The target is protoporphyrinogen IX dehydrogenase [quinone] from Pseudomonadota.

Target sequence: MSALLLYCSTDGQTKKIITQIANELRQHGYECDVRDLTSVQQSLNLDTYKKVLIGASIRYGHFNKALDKFITRHLVQLNNMPTAFFGVNLTARKEEKSTPETNSYIRKFLDKTPWKPVLTSVFAGALLYPRYKWIDRVMIQLIMKMTDGETDPTKEIEYTDWNKVSEFANKFTQIE

Starting minibinder: MLSEEEIEDLALLAFFGDKIKEYGSVENYVKEFDVDEEDEAFFFLLKKYLEVLKKYGIKYAKKQ

Predicted starting complex, target first:
């Protein structure tokens, strides 16, 4: 079975998550084509895939514009095949914000988009301070000060629940 | 040389200055990306930016 796995990643964590999902799907006999959504050609043909997964990160309250652009271009086809979505953000590290219904960014996106994925989730990302450009480092430090989070610019902290990611990958094999 | 506060001030000026240059105003940026009024982190940063403008006597650029 052939699956298309598309990601939008700002610091690499979303790419890491979808890569792990691809590895687990391959163990179930899937052929996975993993692509960066920001570099996907307009000529991409969805007909060759049985399922589509899109994973996207949020920074400063929004997803990369490439997400909505892809959805708009392929909307009719995406809504006529099995598809899934996951968001990645730091707020999902908090239990009370760890589902698509309780994470305001994911909920709002799913409410507004005309795309209707059959399976949705949200995962906590990572703080990757050494990888940030200096403006982003300072802005994220300010946000983390507000929420009593980590501000040490030498730290990398992974909040991602890998069991939850594996459970999502298993559920993805079951969508029709 | 630069204090931690001065580095933060510069980052806020650069971040929001870039959004104003790209979108015409912070308001236009908020509308285009559908930033919710309840987005505490974004509006915390916006509040800090406005305080920095006052601190240095910088007037917010007016568009429509």

Every structure and binding outcome here is a prediction from a modelled interface, not a measurement.

## Design 1: Positions 11 and 15

The starting binder serves as the baseline until a design surpasses it. A11->T and F15->H alter its first helix, where A11 rests on target W134 and V138, and F15 on target Y60, I135 and M139. Predicted affinity decreases sharply. T11 shifts off W134, and H15 loses I135. Polar groups probably suit this hydrophobic patch poorly.

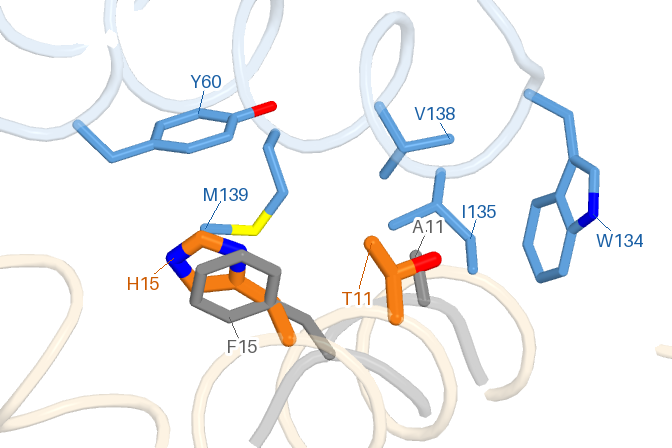
A11->T and F15->H near target Y60, W134, I135, V138 and M139, with old side chains gray, new ones orange and target residues blue. Here and below, any dashes link polar atoms that lie close in one sampled model; only those that persist from model to model count as bonds in the text.

## Design 2: Positions 11 and 33

A11->I enlarges the same alanine, while F33->Y changes a loop residue touching target H62. The modelled interaction gets much weaker. I11 keeps only V138, Y33 moves to target G61, and binder A14 loses target I135. Position 11 may have little room even for hydrophobic bulk.

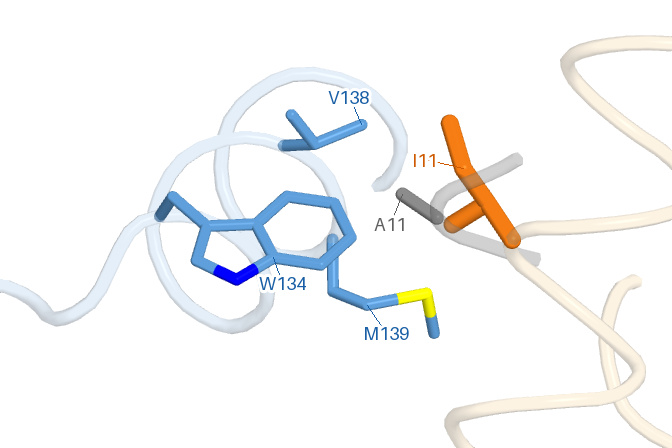
A11->I beside target W134, V138 and M139.

## Design 3: Positions 11 and 36

A11->F accompanies D36->Q, which removes a salt bridge to target K108. The design scores below the baseline. The binder shifts, F11 spreads over target I135, V138, M139 and L142, and Q36 finds no lasting partner. The broader packing apparently fails to offset lost polar contacts, including binder D39's hydrogen bond to target Y105.

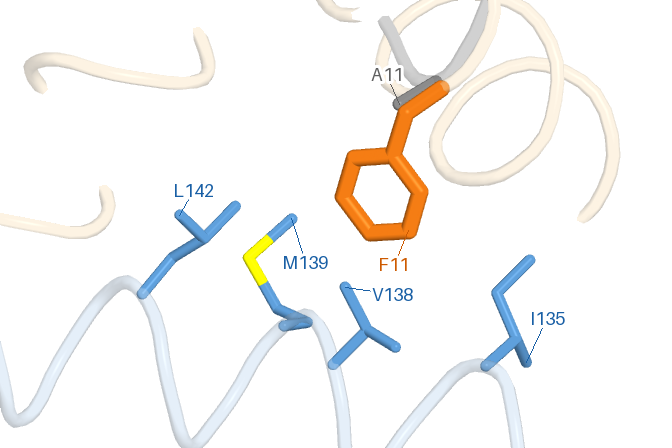
A11->F near target I135, V138, M139 and L142, with the old binder superimposed on the new pose.

## Design 4: Positions 14 and 44

A14->I and F44->Y replace residues lying against target I135 and against target L142 and M146, respectively. Together they are predicted to improve binding, and this becomes the baseline. Y44 keeps its partners, while I14 and binder L10 reach target W134, and binder E38 pairs with target R107. Fuller coverage of the tryptophan plausibly helps, though neither substitution is tested alone.

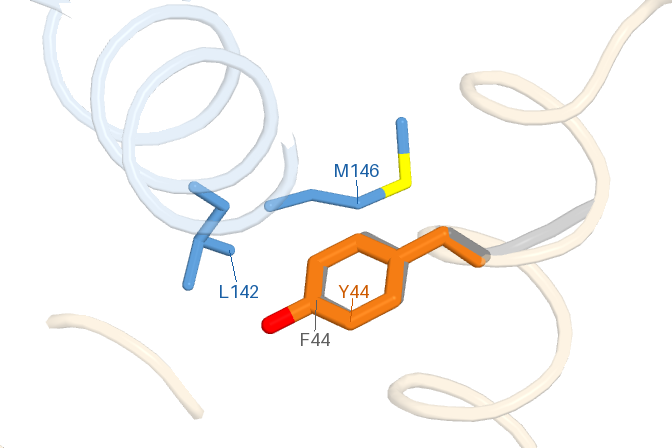
F44->Y against target L142 and M146.

## Design 5: Positions 15 and 29

F15->I removes the ring on target Y60, I135 and M139, and Y29->S removes a tyrosine that hydrogen-bonds to target H62 and the Y60 backbone. This is expected to be a far weaker binder. No reliable placement emerges, suggesting that one or both rings help seat the binder.

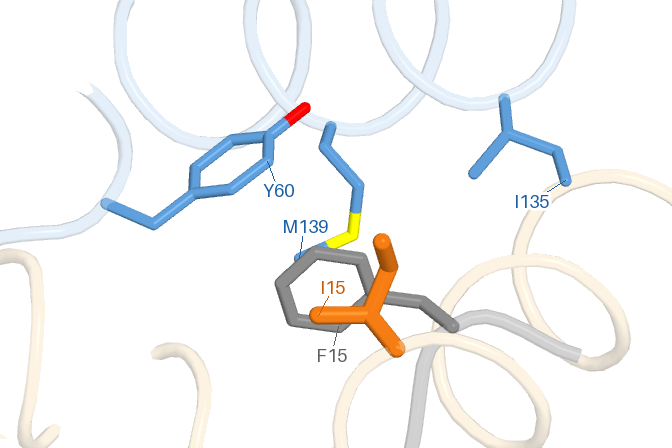
F15->I with target Y60, I135 and M139.

## Design 6: Positions 12 and 29

L12->A trims a leucine on target M139 and L142, and Y29->T replaces the tyrosine at target Y60 and H62. Predicted affinity falls steeply. A12 only grazes M139 and T29 makes no persistent contact, so both are probably too short.

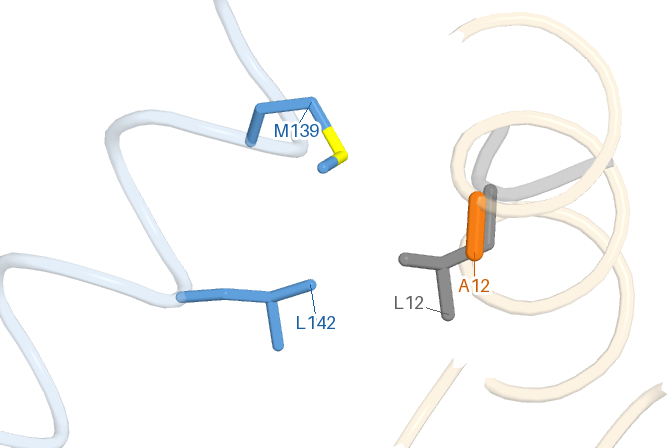
L12->A beside target M139 and L142.

## Design 7: Positions 8 and 38

E8->R and E38->N change glutamates paired with target K145 and R107, respectively; E8 also touches target V138. Predicted binding is essentially unchanged, and the baseline stays. R8 lies along V138 and target L142, while N38 disengages. The salt bridges seem dispensable, or the extra packing compensates.

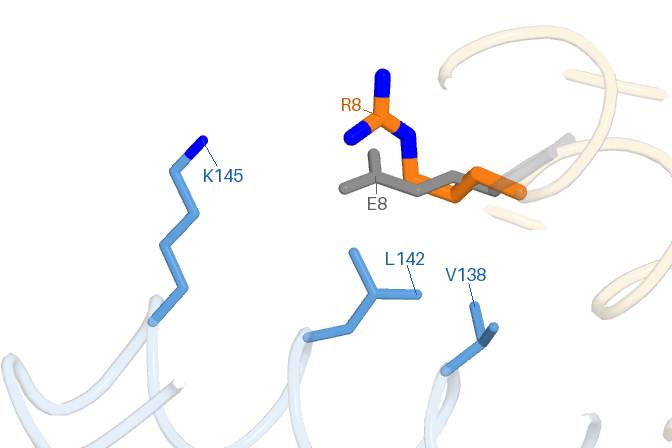
E8->R near target V138, L142 and K145.

## Design 8: Positions 15 and 45

F15->M changes the ring on target Y60, I135 and M139, and L45->I a third-helix residue on target M139, L142 and I143. The pair scores far below the baseline. M15 loses I135, and I45 retains only I143. Both remain hydrophobic, so shape is the likelier problem.

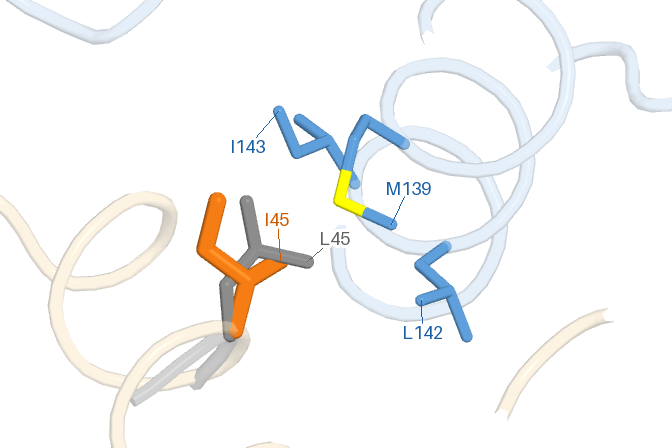
L45->I facing target M139, L142 and I143.

## Design 9: Positions 11 and 40

A11->R replaces the alanine on target W134 and V138, and E40->Q neutralizes a residue against target M146. The substitutions are predicted to impair binding severely. The binder's position becomes uncertain, perhaps because a long, charged side chain cannot fit at position 11.

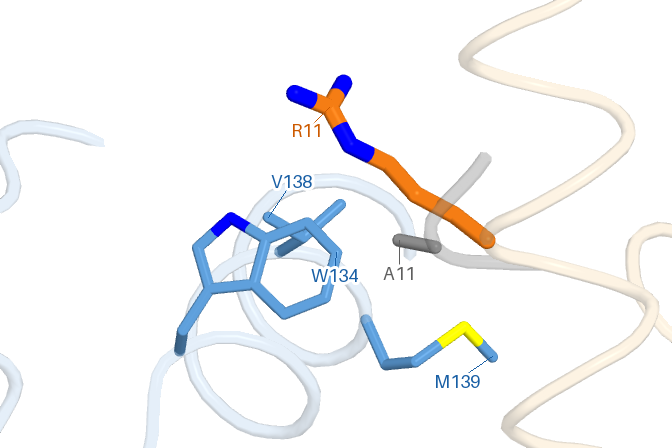
A11->R with target W134, V138 and M139.

## Design 10: Positions 35 and 42

V35->N and F42->L alter residues with no stable hold on the target. The modelled interaction gets stronger, and both enter the baseline. The binder repositions, letting L42 meet target Y60 and I143, while N35 remains unengaged. Leucine may fit between these side chains better than a rigid ring.

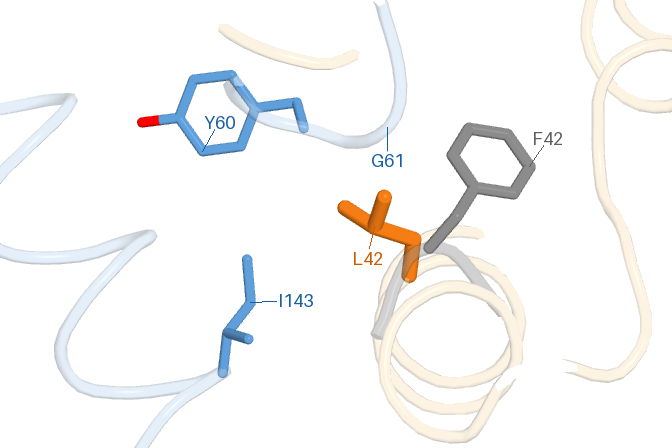
F42->L near target Y60, G61 and I143.

## Design 11: Positions 15, 34 and 37

F15->L, D34->E and E37->P come together. F15 now contacts target Y60 and M139, D34 brushes target K108, and E37 forms salt bridges with target K94 and K97. The design scores about level with the baseline and is not kept. L15 preserves the packing, P37 loses the bridges, and E34 gains one to target R107. Leucine appears tolerable at 15, and the charge changes may cancel.

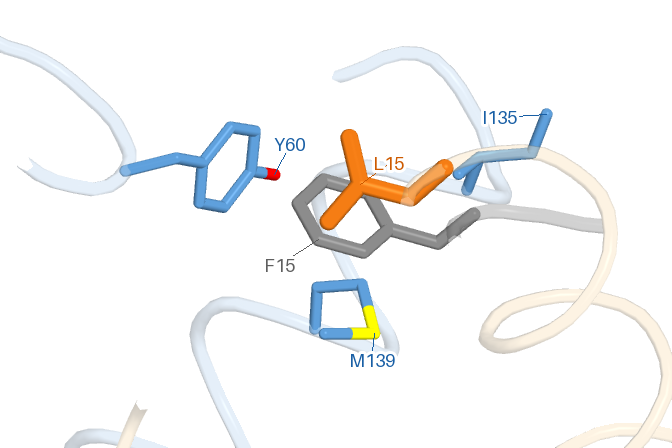
F15->L beside target Y60, I135 and M139.

## Design 12: Positions 8, 34 and 51

E8->I, D34->G and E51->K replace acidic residues: E8 skims target V138 and L142, D34 skims target K108, and E51 has no regular partner. Predicted affinity increases, making this the baseline. I8 settles on L142, binder Y23 meets target K65, and binder Y29 hydrogen-bonds to the target Y60 backbone. Isoleucine suits a leucine neighbour, but glycine's flexibility or the altered charge could also contribute.

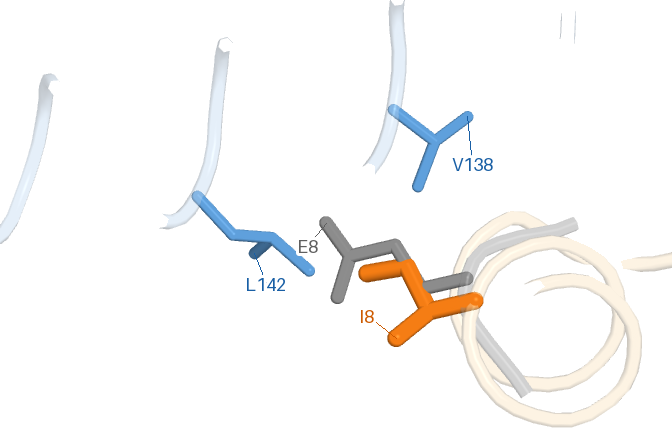
E8->I next to target V138 and L142.

## Design 13: Positions 36 and 42

D36->Y replaces an aspartate that hydrogen-bonds to target S104 and touches Y105, and L42->Y the leucine on target Y60 and I143. A much weaker binder is expected. Y36 disengages, and Y42 exchanges I143 for target G61. Both rings may be too bulky for their sites.

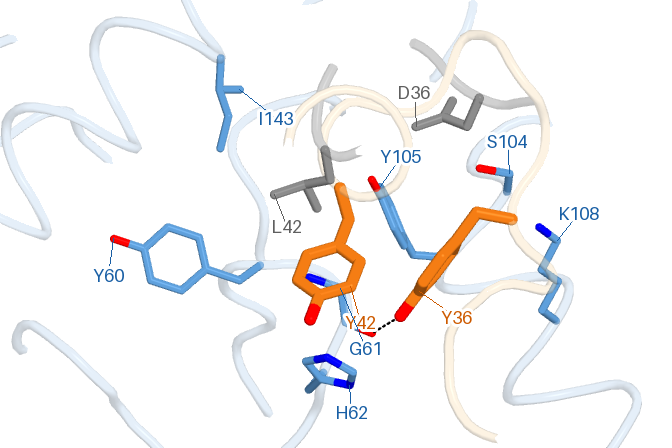
L42->Y and D36->Y among target Y60, G61, S104, Y105 and I143.

## Design 14: Positions 33, 36 and 39

F33->N, D36->Y and D39->E alter residues on target G61 and H62, on S104 and Y105, and on Y105 and K108, respectively. The modelled interaction weakens greatly. N33 keeps only H62, Y36 again disengages, and E39 loses the hydrogen bonds to Y105 and the K108 salt bridge. This network probably depends on side-chain length as well as charge.

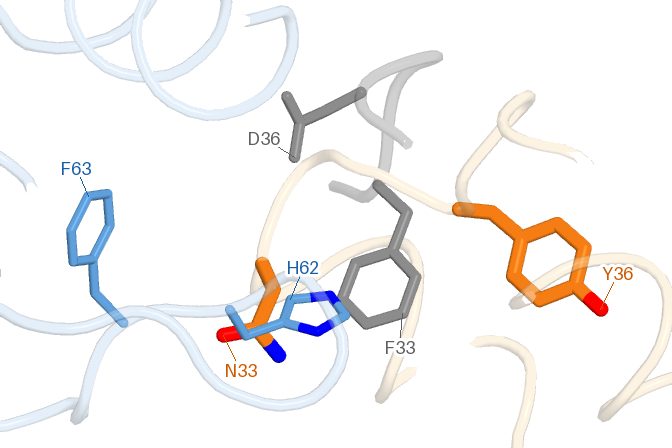
F33->N and D36->Y with target H62 and F63, the old binder superimposed on the new pose.

## Design 15: Positions 16 and 45

F16->M changes a residue without a consistent target contact, and L45->F one touching target L142. The result scores far below the baseline. M16 stays unengaged and F45 adds target M139 and I143, but binder Y23 leaves target H62 and K65. The local gains do not explain the decline; altered packing within the binder might.

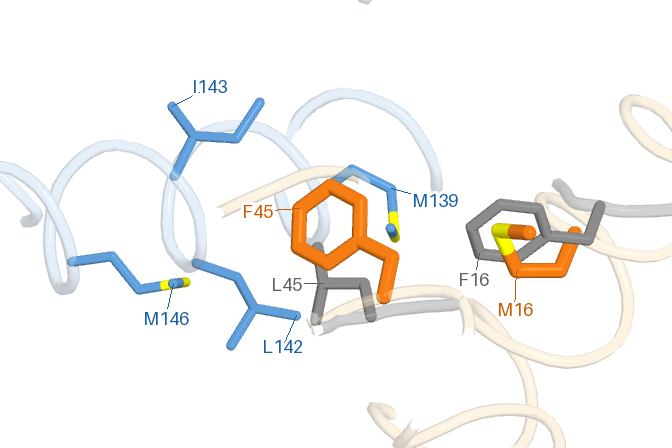
L45->F and F16->M near target M139, L142, I143 and M146.

## Design 16: Positions 23, 32 and 36

Y23->H, E32->Q and D36->H replace, in order, a ring on target H62 and K65, a salt bridge to target K112 and a hydrogen bond to target S104. They are predicted to impair binding. H23 disengages, Q32 moves to H62, and H36 touches S104 and Y105 without that bond. Any of these losses could be responsible.

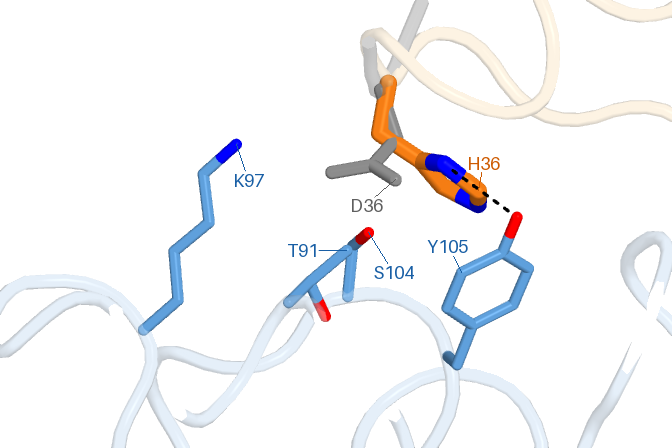
D36->H near target T91, K97, S104 and Y105.

## Design 17: Positions 23 and 38

Y23->H is paired with E38->D, which shortens a glutamate touching target Y105 and hydrogen-bonded to the target Y60 backbone. Predicted affinity decreases. H23 again loses H62 and K65, D38 touches target T91 instead, and binder Y29 also loses its bond to Y60. Both replacements probably lack reach.

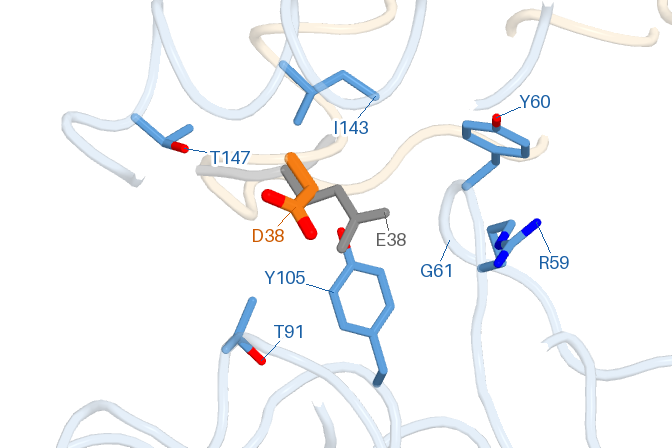
E38->D among target R59, Y60, G61, T91 and Y105.

## What the target favors

Design 12 is the best overall, with a confidently modelled interface and much stronger predicted binding than the start. It carries E8->I, A14->I, D34->G, V35->N, F42->L, F44->Y and E51->K.

Final sequence: MLSEEEIIDLALLIFFGDKIKEYGSVENYVKEFGNDEEDEALFYLLKKYLKVLKKYGIKYAKKQ

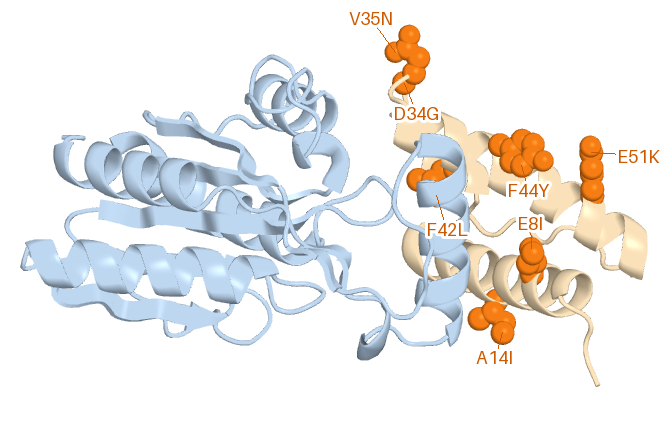
The final complex, with the target pale blue, the binder pale orange and side chains that differ from the start as orange spheres.

The predictions favor closely fitted hydrophobic coverage of the target helix from W134 to M146. On the binder, this means isoleucine at 8 and 14, leucine at 12, 42 and 45, a small alanine at 11, phenylalanine or perhaps leucine at 15, and an aromatic at 44. Against the target's Y60 to K65 stretch, they favor tyrosine at binder positions 23 and 29 and phenylalanine at 33. The polar surface around target S104, Y105 and K108 is best met by binder D36 and D39, with E38 reaching the target Y60 backbone.

The predictions disfavor enlarging binder position 11, making 15 polar, shortening 12, 23 or 29, and placing rings at 36, 42 or 45. Because every design combines substitutions, these preferences are inferences, firmest where different pairings agree, as at 11, 23, 29, 36 and 45.